# Reading a nanobody interface on a GNAT acetyltransferase

The target is a GNAT-family acetyltransferase from Streptomycetaceae: MTRVVVERWQVLRTVRLRALADSPGAFGATWQGEQRQPEAFWRARAEQGCWFLAHDGGGHPVGVVAAVAAPSGEPAERQLDAMWVEPRWRGRGVGEALAGAVLAWAAEQGADRVSLTVVDGNDAARGLYLRLGFRPTGEREPRPRDPGRWRERMRVGLAGPGSGLAGARGR

The starting binder is a 116-residue nanobody: QVQLQESGGGLVQPGGSLRLSCAASGDIFFYYSGGWYRQSPGKQRELVATIRDDDSTYHVYSVKGRFTISRENAKNAWYLQMNSLKPEDTGVYYCHAEGELLPPSWGQGTQVTVSS

Backbone model:
């Protein structure tokens, strides 16, 4: 599990474009729209949030996630976003490890909760987040491009400052 | 942050046309979708049309064939051409932008009134 620094924007671009190509329905942005973007875009994207990569035994990226500011704007809340795991690596704990890195990072930043959205019908992702302690908030929103499909907001509370969560950093 | 400003609303007779414009300023770098919503009195705000970063478009059934969304990337703008307007199209029209890893942005709205 590694954190992406802005100087590594090319690695982020590579894995993000693979995610968009693999799962075009899971993201708002498109492969076509992002592949044509310049270096300045990717450097800014790397700074937009805290990005984590998972790697296979050969050092190749097989999963990605971002931790970003929550839509609420509250500094005590962070959002888990942009989760993707290479299809051949799904069901092997990679998503759990990536989400764990976000939770550990949020706790280190002094946040007391993490939220995310999951598209209705994505039972695998929903099951993953439930196992990690996320619970539905009751908030739902339609997807702008596909208004017949909905997203459900889920949230998990974190222990206060100084307590650790399991993750890349461990305790 | 991005700021959105609508223009082009007004009063028009049934069957007439209007062209709404949305100008975006500020940090638009990560927005992948532009769109239009509308709200009639006493009703919820509803989607009208969207255009994505690959130029694909979506129009709600009630306006399909009458309204056309388009964009002009050089000006950071998108447009809603509204033809064959009906009284049912009356409402406040809001431009809307969706970005990756960002909350959505909204304009302040422009009034469209279709009345004889």
């Amino acid at each position: 599990m590694t954190r992406v620094v802005v100087e590594r924007w090319q690695v982020l671009r590579t894995v993000r474009l693979r995610a968009l190509a693999d799962s075009p329905g899971a993201f708002g942005a498109t492969w076509q729209g992002e592949q044509r973007q310049p270096e300045a875009f990717w450097r800014a994207r790397a700074e937009q949030g805290c990005w984590f990569l998972a790697h296979d035994g050969g050092g190749h990226p097989v999963g990605v996630v971002a931790a970003v500011a929550a839509p609420s704007g509250e500094p005590a809340e962070r959002q888990l976003d942009a989760m993707w795991v290479e299809p051949r690596w799904r069901g092997r704990g990679v998503g759990e490890a990536l989400a764990g890195a976000v939770l550990a990072w949020a706790a280190e930043q002094g946040a007391d909760r993490v939220s995310l959205t999951v598209v209705d019908g994505n039972d695998a992702a929903r099951g993953l987040y439930l196992r990690l302690g996320f619970r539905p908030t009751g908030e739902r929103e339609p997807r702008p491009r596909d208004p017949g499909r909905w997203r459900e907001r889920m949230r998990v509370g974190l222990a206060g400052p100084g307590s650790g969560l399991a993750g890349a950093r461990g305790r | 942050q991005v700021q959105l400003q609508e223009s082009g609303g007004g009063l028009v007779q049934p069957g007439g046309s209007l062209r709404l414009s949305c100008a975006a300023s500020g940090d638009i770098f990560f927005y992948y979708s532009g769109g239009w919503y509308r709200q009639s009195p006493g009703k919820q705000r509803e989607l009208v049309a969207t255009i994505r970063d690959d130029d694909s478009t979506y129009h709600v059934y009630s306006v399909k064939g009458r309204f056309t969304i388009s964009r002009e990337n050089a000006k950071n703008a998108w447009y809603l051409q509204m033809n064959s307007l009906k009284p049912e199209d009356t409402g406040v029209y809001y431009c809307h932008a969706e970005g990756e890893l960002l909350p959505p942005s909204w304009g302040q709205g422009t009034q469209v009134t279709v009345s004889s």

The site includes a target loop at F27–T30, helical residues between Q32 and Q48, a strand surface bearing W51, V68 and D81, and a loop around R145. Residues are numbered sequentially along each chain, not by an antibody scheme.

Every structure and outcome here is a computational prediction, and none comes from an assay. Each design edits the baseline, meaning the best binder so far.

## CDR1 and its neighbors along the target's helices

Is binding impaired by F30H, Y32N and L102I together?

Result: Yes, it is predicted to be impaired. In CDR1, F30 lies against target F41, A44, R45 and Q48. Histidine adds a hydrogen bond to Q48 but loses F41. N32 keeps the tyrosine's contact with target G28 and A29, and CDR3 position 102 only grazes target Q48 either way. Binder E100 also loses hydrogen bonds, so the cost cannot be assigned to one edit.

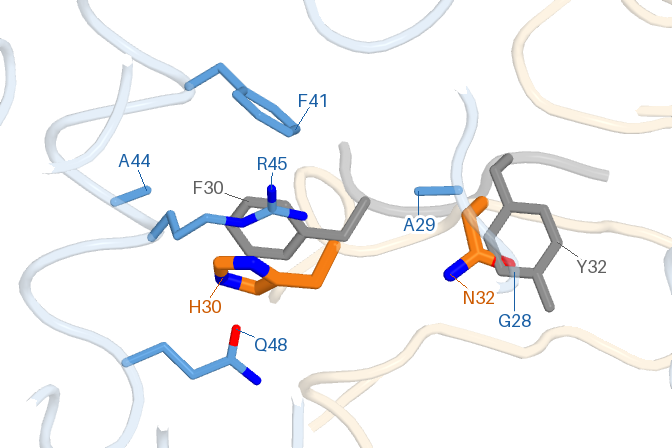
F30H and Y32N near target G28, A29, F41, A44, R45 and Q48, with old side chains gray, new ones orange and target residues blue. The close-ups each come from a single predicted structure, whose polar contacts are dashed; the description keeps to bonds found in a majority of the models.

What is the expected effect of D53L with E98Y?

Result: Binding is expected to fall sharply, and no reliable docking emerges. In the baseline, D53 of CDR2 hydrogen-bonds to the side chain and backbone of target T30, while E98 of CDR3 rests against target P144. Leucine cannot make side-chain hydrogen bonds and tyrosine adds bulk, so either could be responsible.

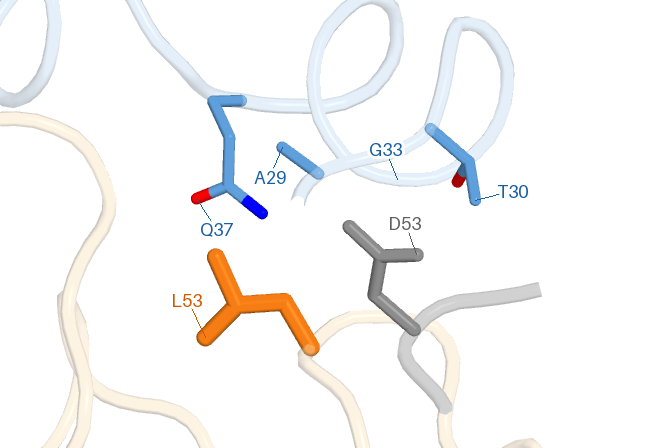
D53L beside target A29, T30, G33 and Q37.

Are F30V, D53S and E98V likely to make the binder stickier?

Result: No, likely far less sticky, with no dependable placement on the target. All three side chains shrink. Serine can still hydrogen-bond, but may not reach target T30 as aspartate does.

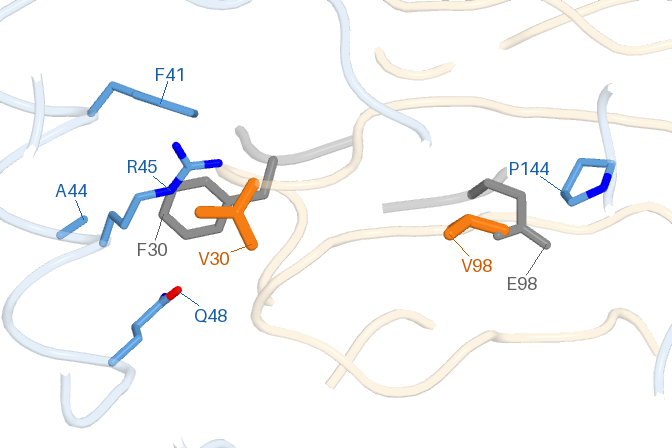
F30V and E98V with target F41, A44, R45, Q48 and P144.

Does F30Q alone impair binding?

Result: No, predicted binding is about the same, and the baseline stays. Glutamine only brushes target F41 and Q48, while binder D55 gains a salt bridge with target R36. The ring's contact with the helix therefore seems dispensable, or at least easily offset.

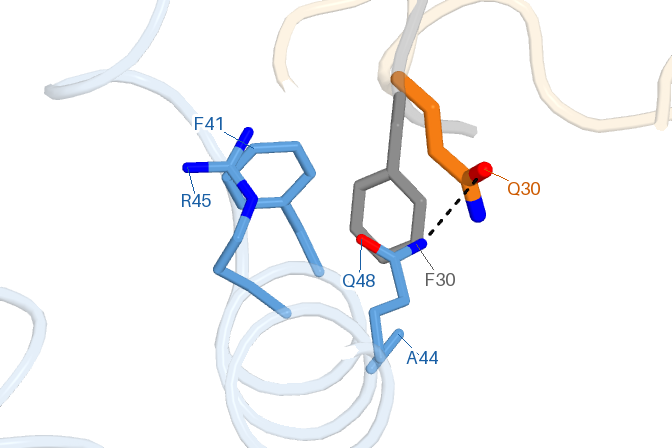
F30Q beside target F41, A44, R45 and Q48.

## CDR3 and the surfaces around it

What should we expect from E98I with L101G?

Result: A large drop in predicted binding, with no trustworthy complex. Binder L101 normally nestles among target Q48, W51, V68 and D81. Glycine leaves no side chain to cover the greasy tryptophan and valine, a plausible cost, though the loss of the acid at 98 may also matter.

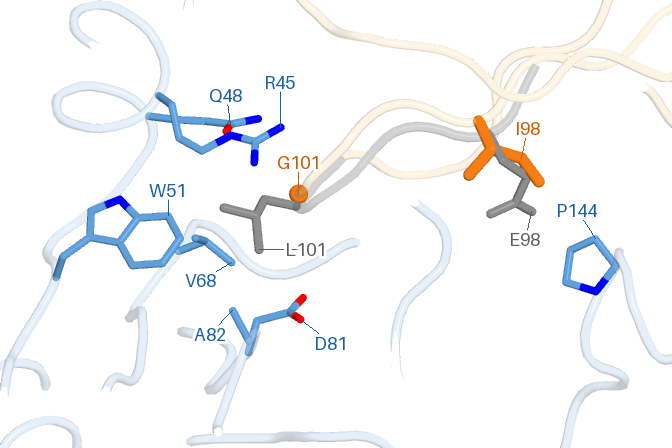
L101G and E98I, laid onto the baseline pose, with target R45, Q48, W51, V68, D81, A82 and P144.

Are F30Y and D53V likely to make the binder stickier?

Result: No, likely much less sticky, and the binder finds no convincing position. Tyrosine keeps the ring that faces the target helix and adds a hydroxyl, whereas valine removes the polar group that meets target T30. That makes D53V the likelier cause, by inference only.

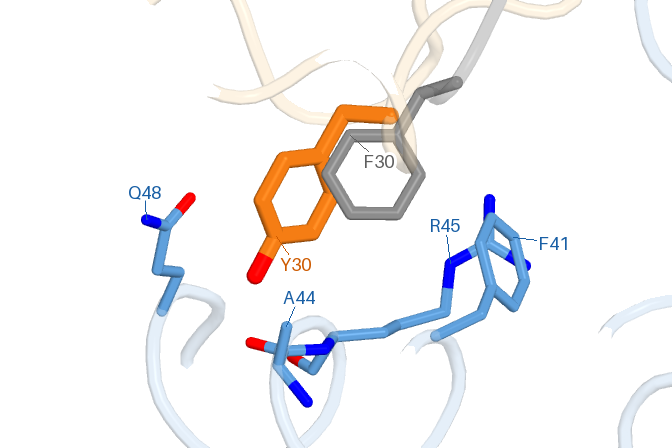
F30Y beside target F41, A44, R45 and Q48.

Is binding impaired by F30S, R52F and E100M?

Result: Yes, heavily in the prediction, which yields no credible arrangement. In the baseline, R52 of CDR2 hydrogen-bonds to the backbone of target G28. Binder E100 bonds to the backbone of target G28 and A29 and forms a salt bridge with target R16. Phenylalanine and methionine cannot replace these polar links, and serine offers the helix little surface.

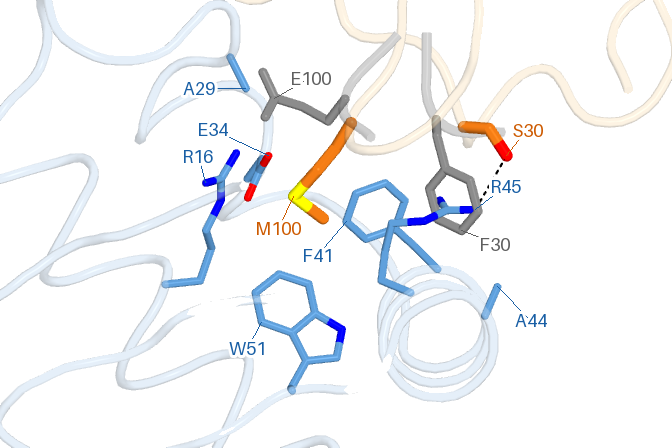
E100M and F30S with target R16, A29, E34, F41, A44, R45 and W51.

In short, what do F29L and L101N do?

Result: They are expected to diminish binding. At CDR1 position 29, leucine keeps target F41 but loses A40. Asparagine at 101 gives up target Q48, W51 and V68 and scarcely reaches D81. A short polar side chain seems a poor match for this partly hydrophobic patch.

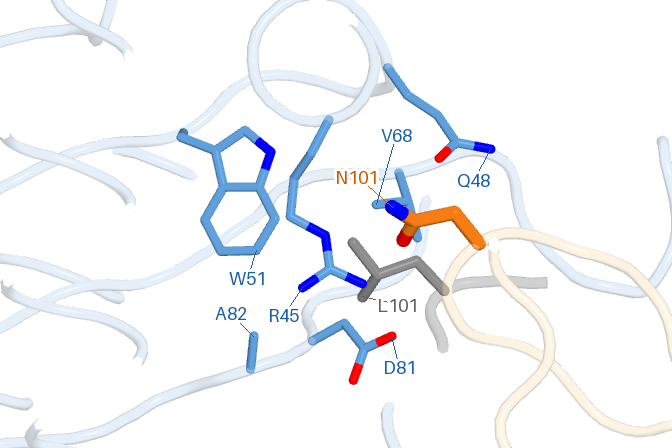
L101N with target R45, Q48, W51, V68, D81 and A82.

Is L101N paired with D53E likely to make the binder stickier?

Result: No, likely far less sticky. L101N still allowed a modelled complex alongside F29L, but here the placement becomes uncertain. Glutamate keeps the charge of binder D53 and adds a carbon, which suggests that fit against target T30 matters beyond charge.

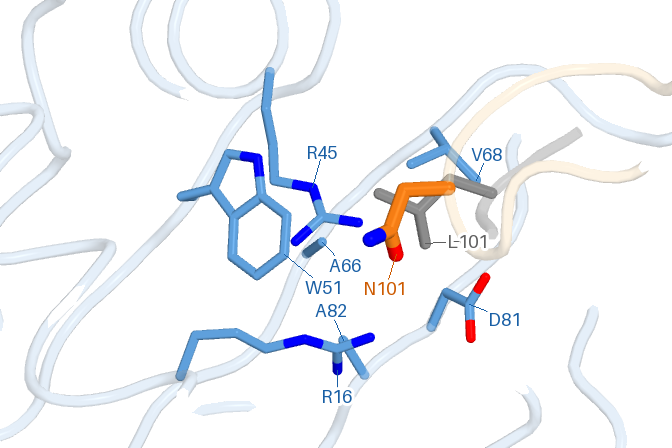
L101N with target R16, R45, W51, A66, V68, D81 and A82.

## CDR2 and CDR3 among the target's arginines

Do R52Y and D54Y impair binding?

Result: Yes, the predicted binding is weaker. Y52 still touches target R145 and removes a pairing of like charges, but loses the hydrogen bond to target G28. Y54 leaves target T30 for Q32 and G33, bonding to the Q32 backbone. Binder D53 loses much of its hold on T30 and forms a salt bridge with R145. The new contacts apparently do not repay those lost along target G28–T30.

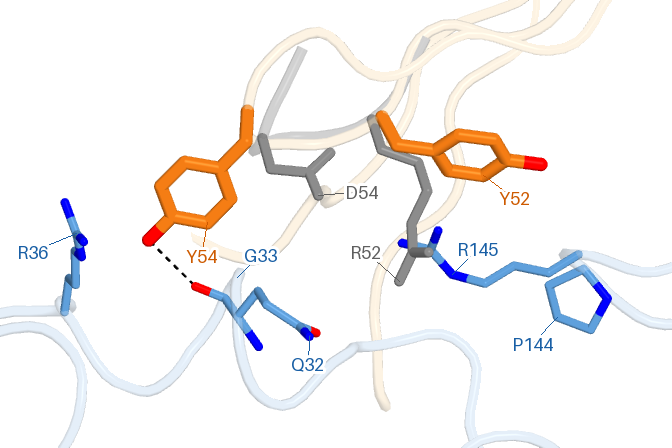
D54Y and R52Y, with the old binder laid onto the new pose, beside target Q32, G33, R36, P144 and R145.

What is the expected effect of Y58F, E100Q and L102I?

Result: They are expected to enhance binding, and this design becomes the baseline. F58 in CDR2 touches target P147 as the tyrosine did, and I102 remains peripheral. Q100 trades the salt bridge and backbone bonds of glutamate for hydrogen bonds to target R16 and D81, and lies against R45. An amide both donates and accepts, so it can suit a base and an acid together.

Binder L101 also reaches target A66, and binder D55 pairs with target R36. E100Q changes the most contacts, but it is never tested alone.

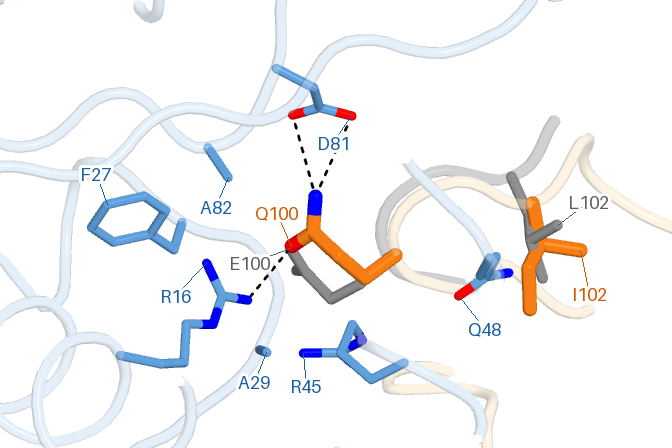
E100Q and L102I with target R16, F27, A29, R45, Q48, D81 and A82.

Are T50D and F58K likely to make the binder stickier?

Result: Yes, likely stickier, and both edits carry forward. K58 exchanges the ring's contact with target P147 for a hydrogen bond to the backbone of target R145. D50 in CDR2, like the threonine before it, only skims R145, though it brings an opposite charge nearby. Polar partners may suit this loop, with the credit undivided between the edits.

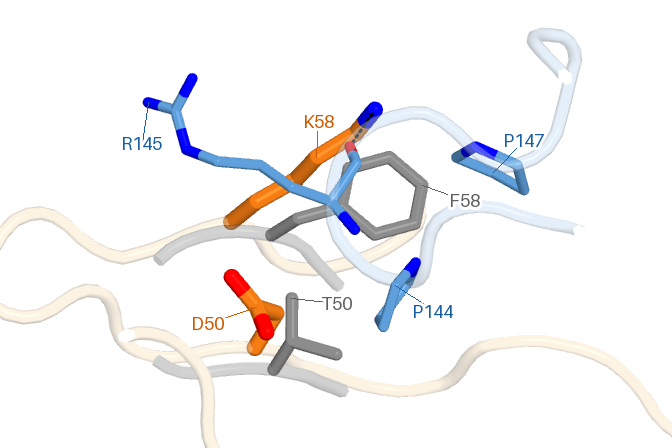
T50D and F58K beside target P144, R145 and P147.

## CDR1 and the loops beside it

Is binding impaired by S33D, D53E and L101I?

Result: Yes, severely according to the prediction, which settles on no clear binding mode. S33 in CDR1 has no consistent target contact, so aspartate adds a charge without an established partner. The other edits look conservative, but one lengthens the side chain at target T30 and the other moves a branch beside target W51 and V68.

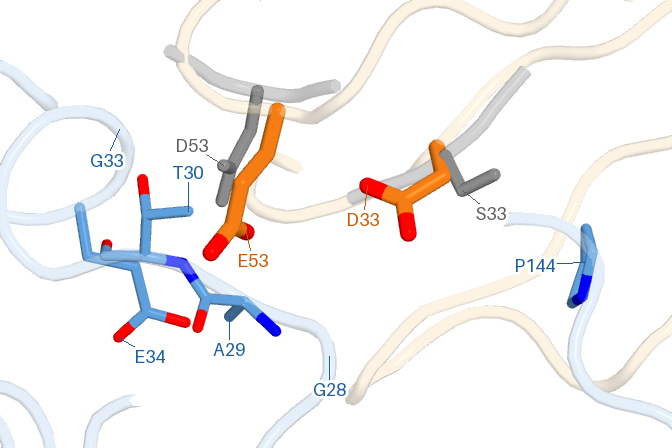
D53E and S33D, laid onto the baseline pose, with target G28, A29, T30, G33, E34 and P144.

What should we expect from F29A alone?

Result: Stronger predicted binding, and a new baseline. The phenylalanine leans on target F41, whereas alanine only grazes target Q37 and F41. Binder F30 loses target R45 and Q48, and binder Y37 loses target P144.

In exchange, binder S33 meets P144, framework L47 meets target R145, and binder S56 hydrogen-bonds to R145. Removing the ring may let the nanobody settle differently against that loop.

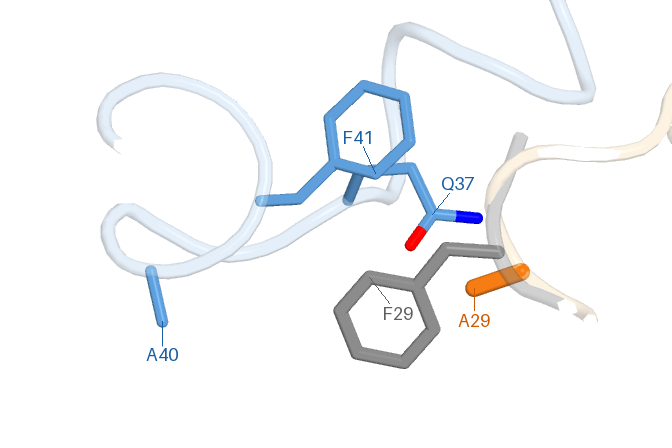
F29A beside target Q37, A40 and F41.

Are F30Y and D53Y likely to make the binder stickier?

Result: No, likely far less sticky, with no believable docking. Binder F30 now touches only target F41 and A44, while D53 fits against target A29, T30 and G33. Tyrosine at 53 removes an acid near target E34, but its ring probably cannot reproduce that fit. Both edits are dropped.

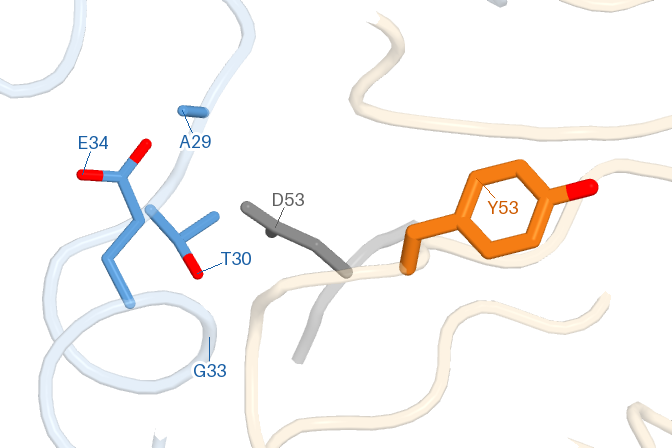
D53Y, laid onto the baseline pose, with target A29, T30, G33 and E34.

## The whole interface

The best design carries F29A, T50D, Y58K, E100Q and L102I. It is predicted to bind far better than the start, with a confidently modelled interface.

Its sequence is: QVQLQESGGGLVQPGGSLRLSCAASGDIAFYYSGGWYRQSPGKQRELVADIRDDDSTKHVYSVKGRFTISRENAKNAWYLQMNSLKPEDTGVYYCHAEGQLIPPSWGQGTQVTVSS

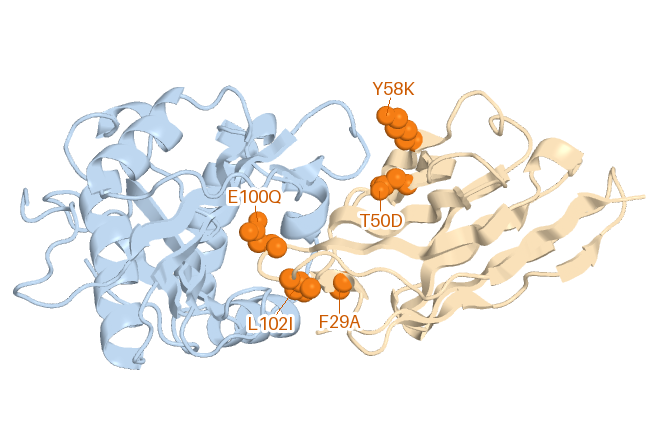
The final complex, with the target pale blue, the binder pale orange and side chains that differ from the start as orange spheres.

What does this target want? At its G28–T30 loop, the predictions favor binder R52 and D53 as hydrogen-bonding partners. Every design replacing D53 fares far worse, although each also carries other edits.

At the strand surface, they favor leucine at binder position 101 against target W51 and V68, with a neutral amide at 100 linking target R16 and D81. Around target R145, they favor complementary charges: in the final model, binder D50, K58 and E98 form salt bridges with target R145, D146 and R151, respectively. Binder D55 does the same with target R36.

CDR1 seems to need less bulk, since alanine is favored at 29 and glutamine is tolerated at 30. The predictions argue against replacing D53, even with glutamate, against small or polar residues at 101, and against trading the hydrogen bonds of CDR2 for hydrophobic bulk along target G28–T30.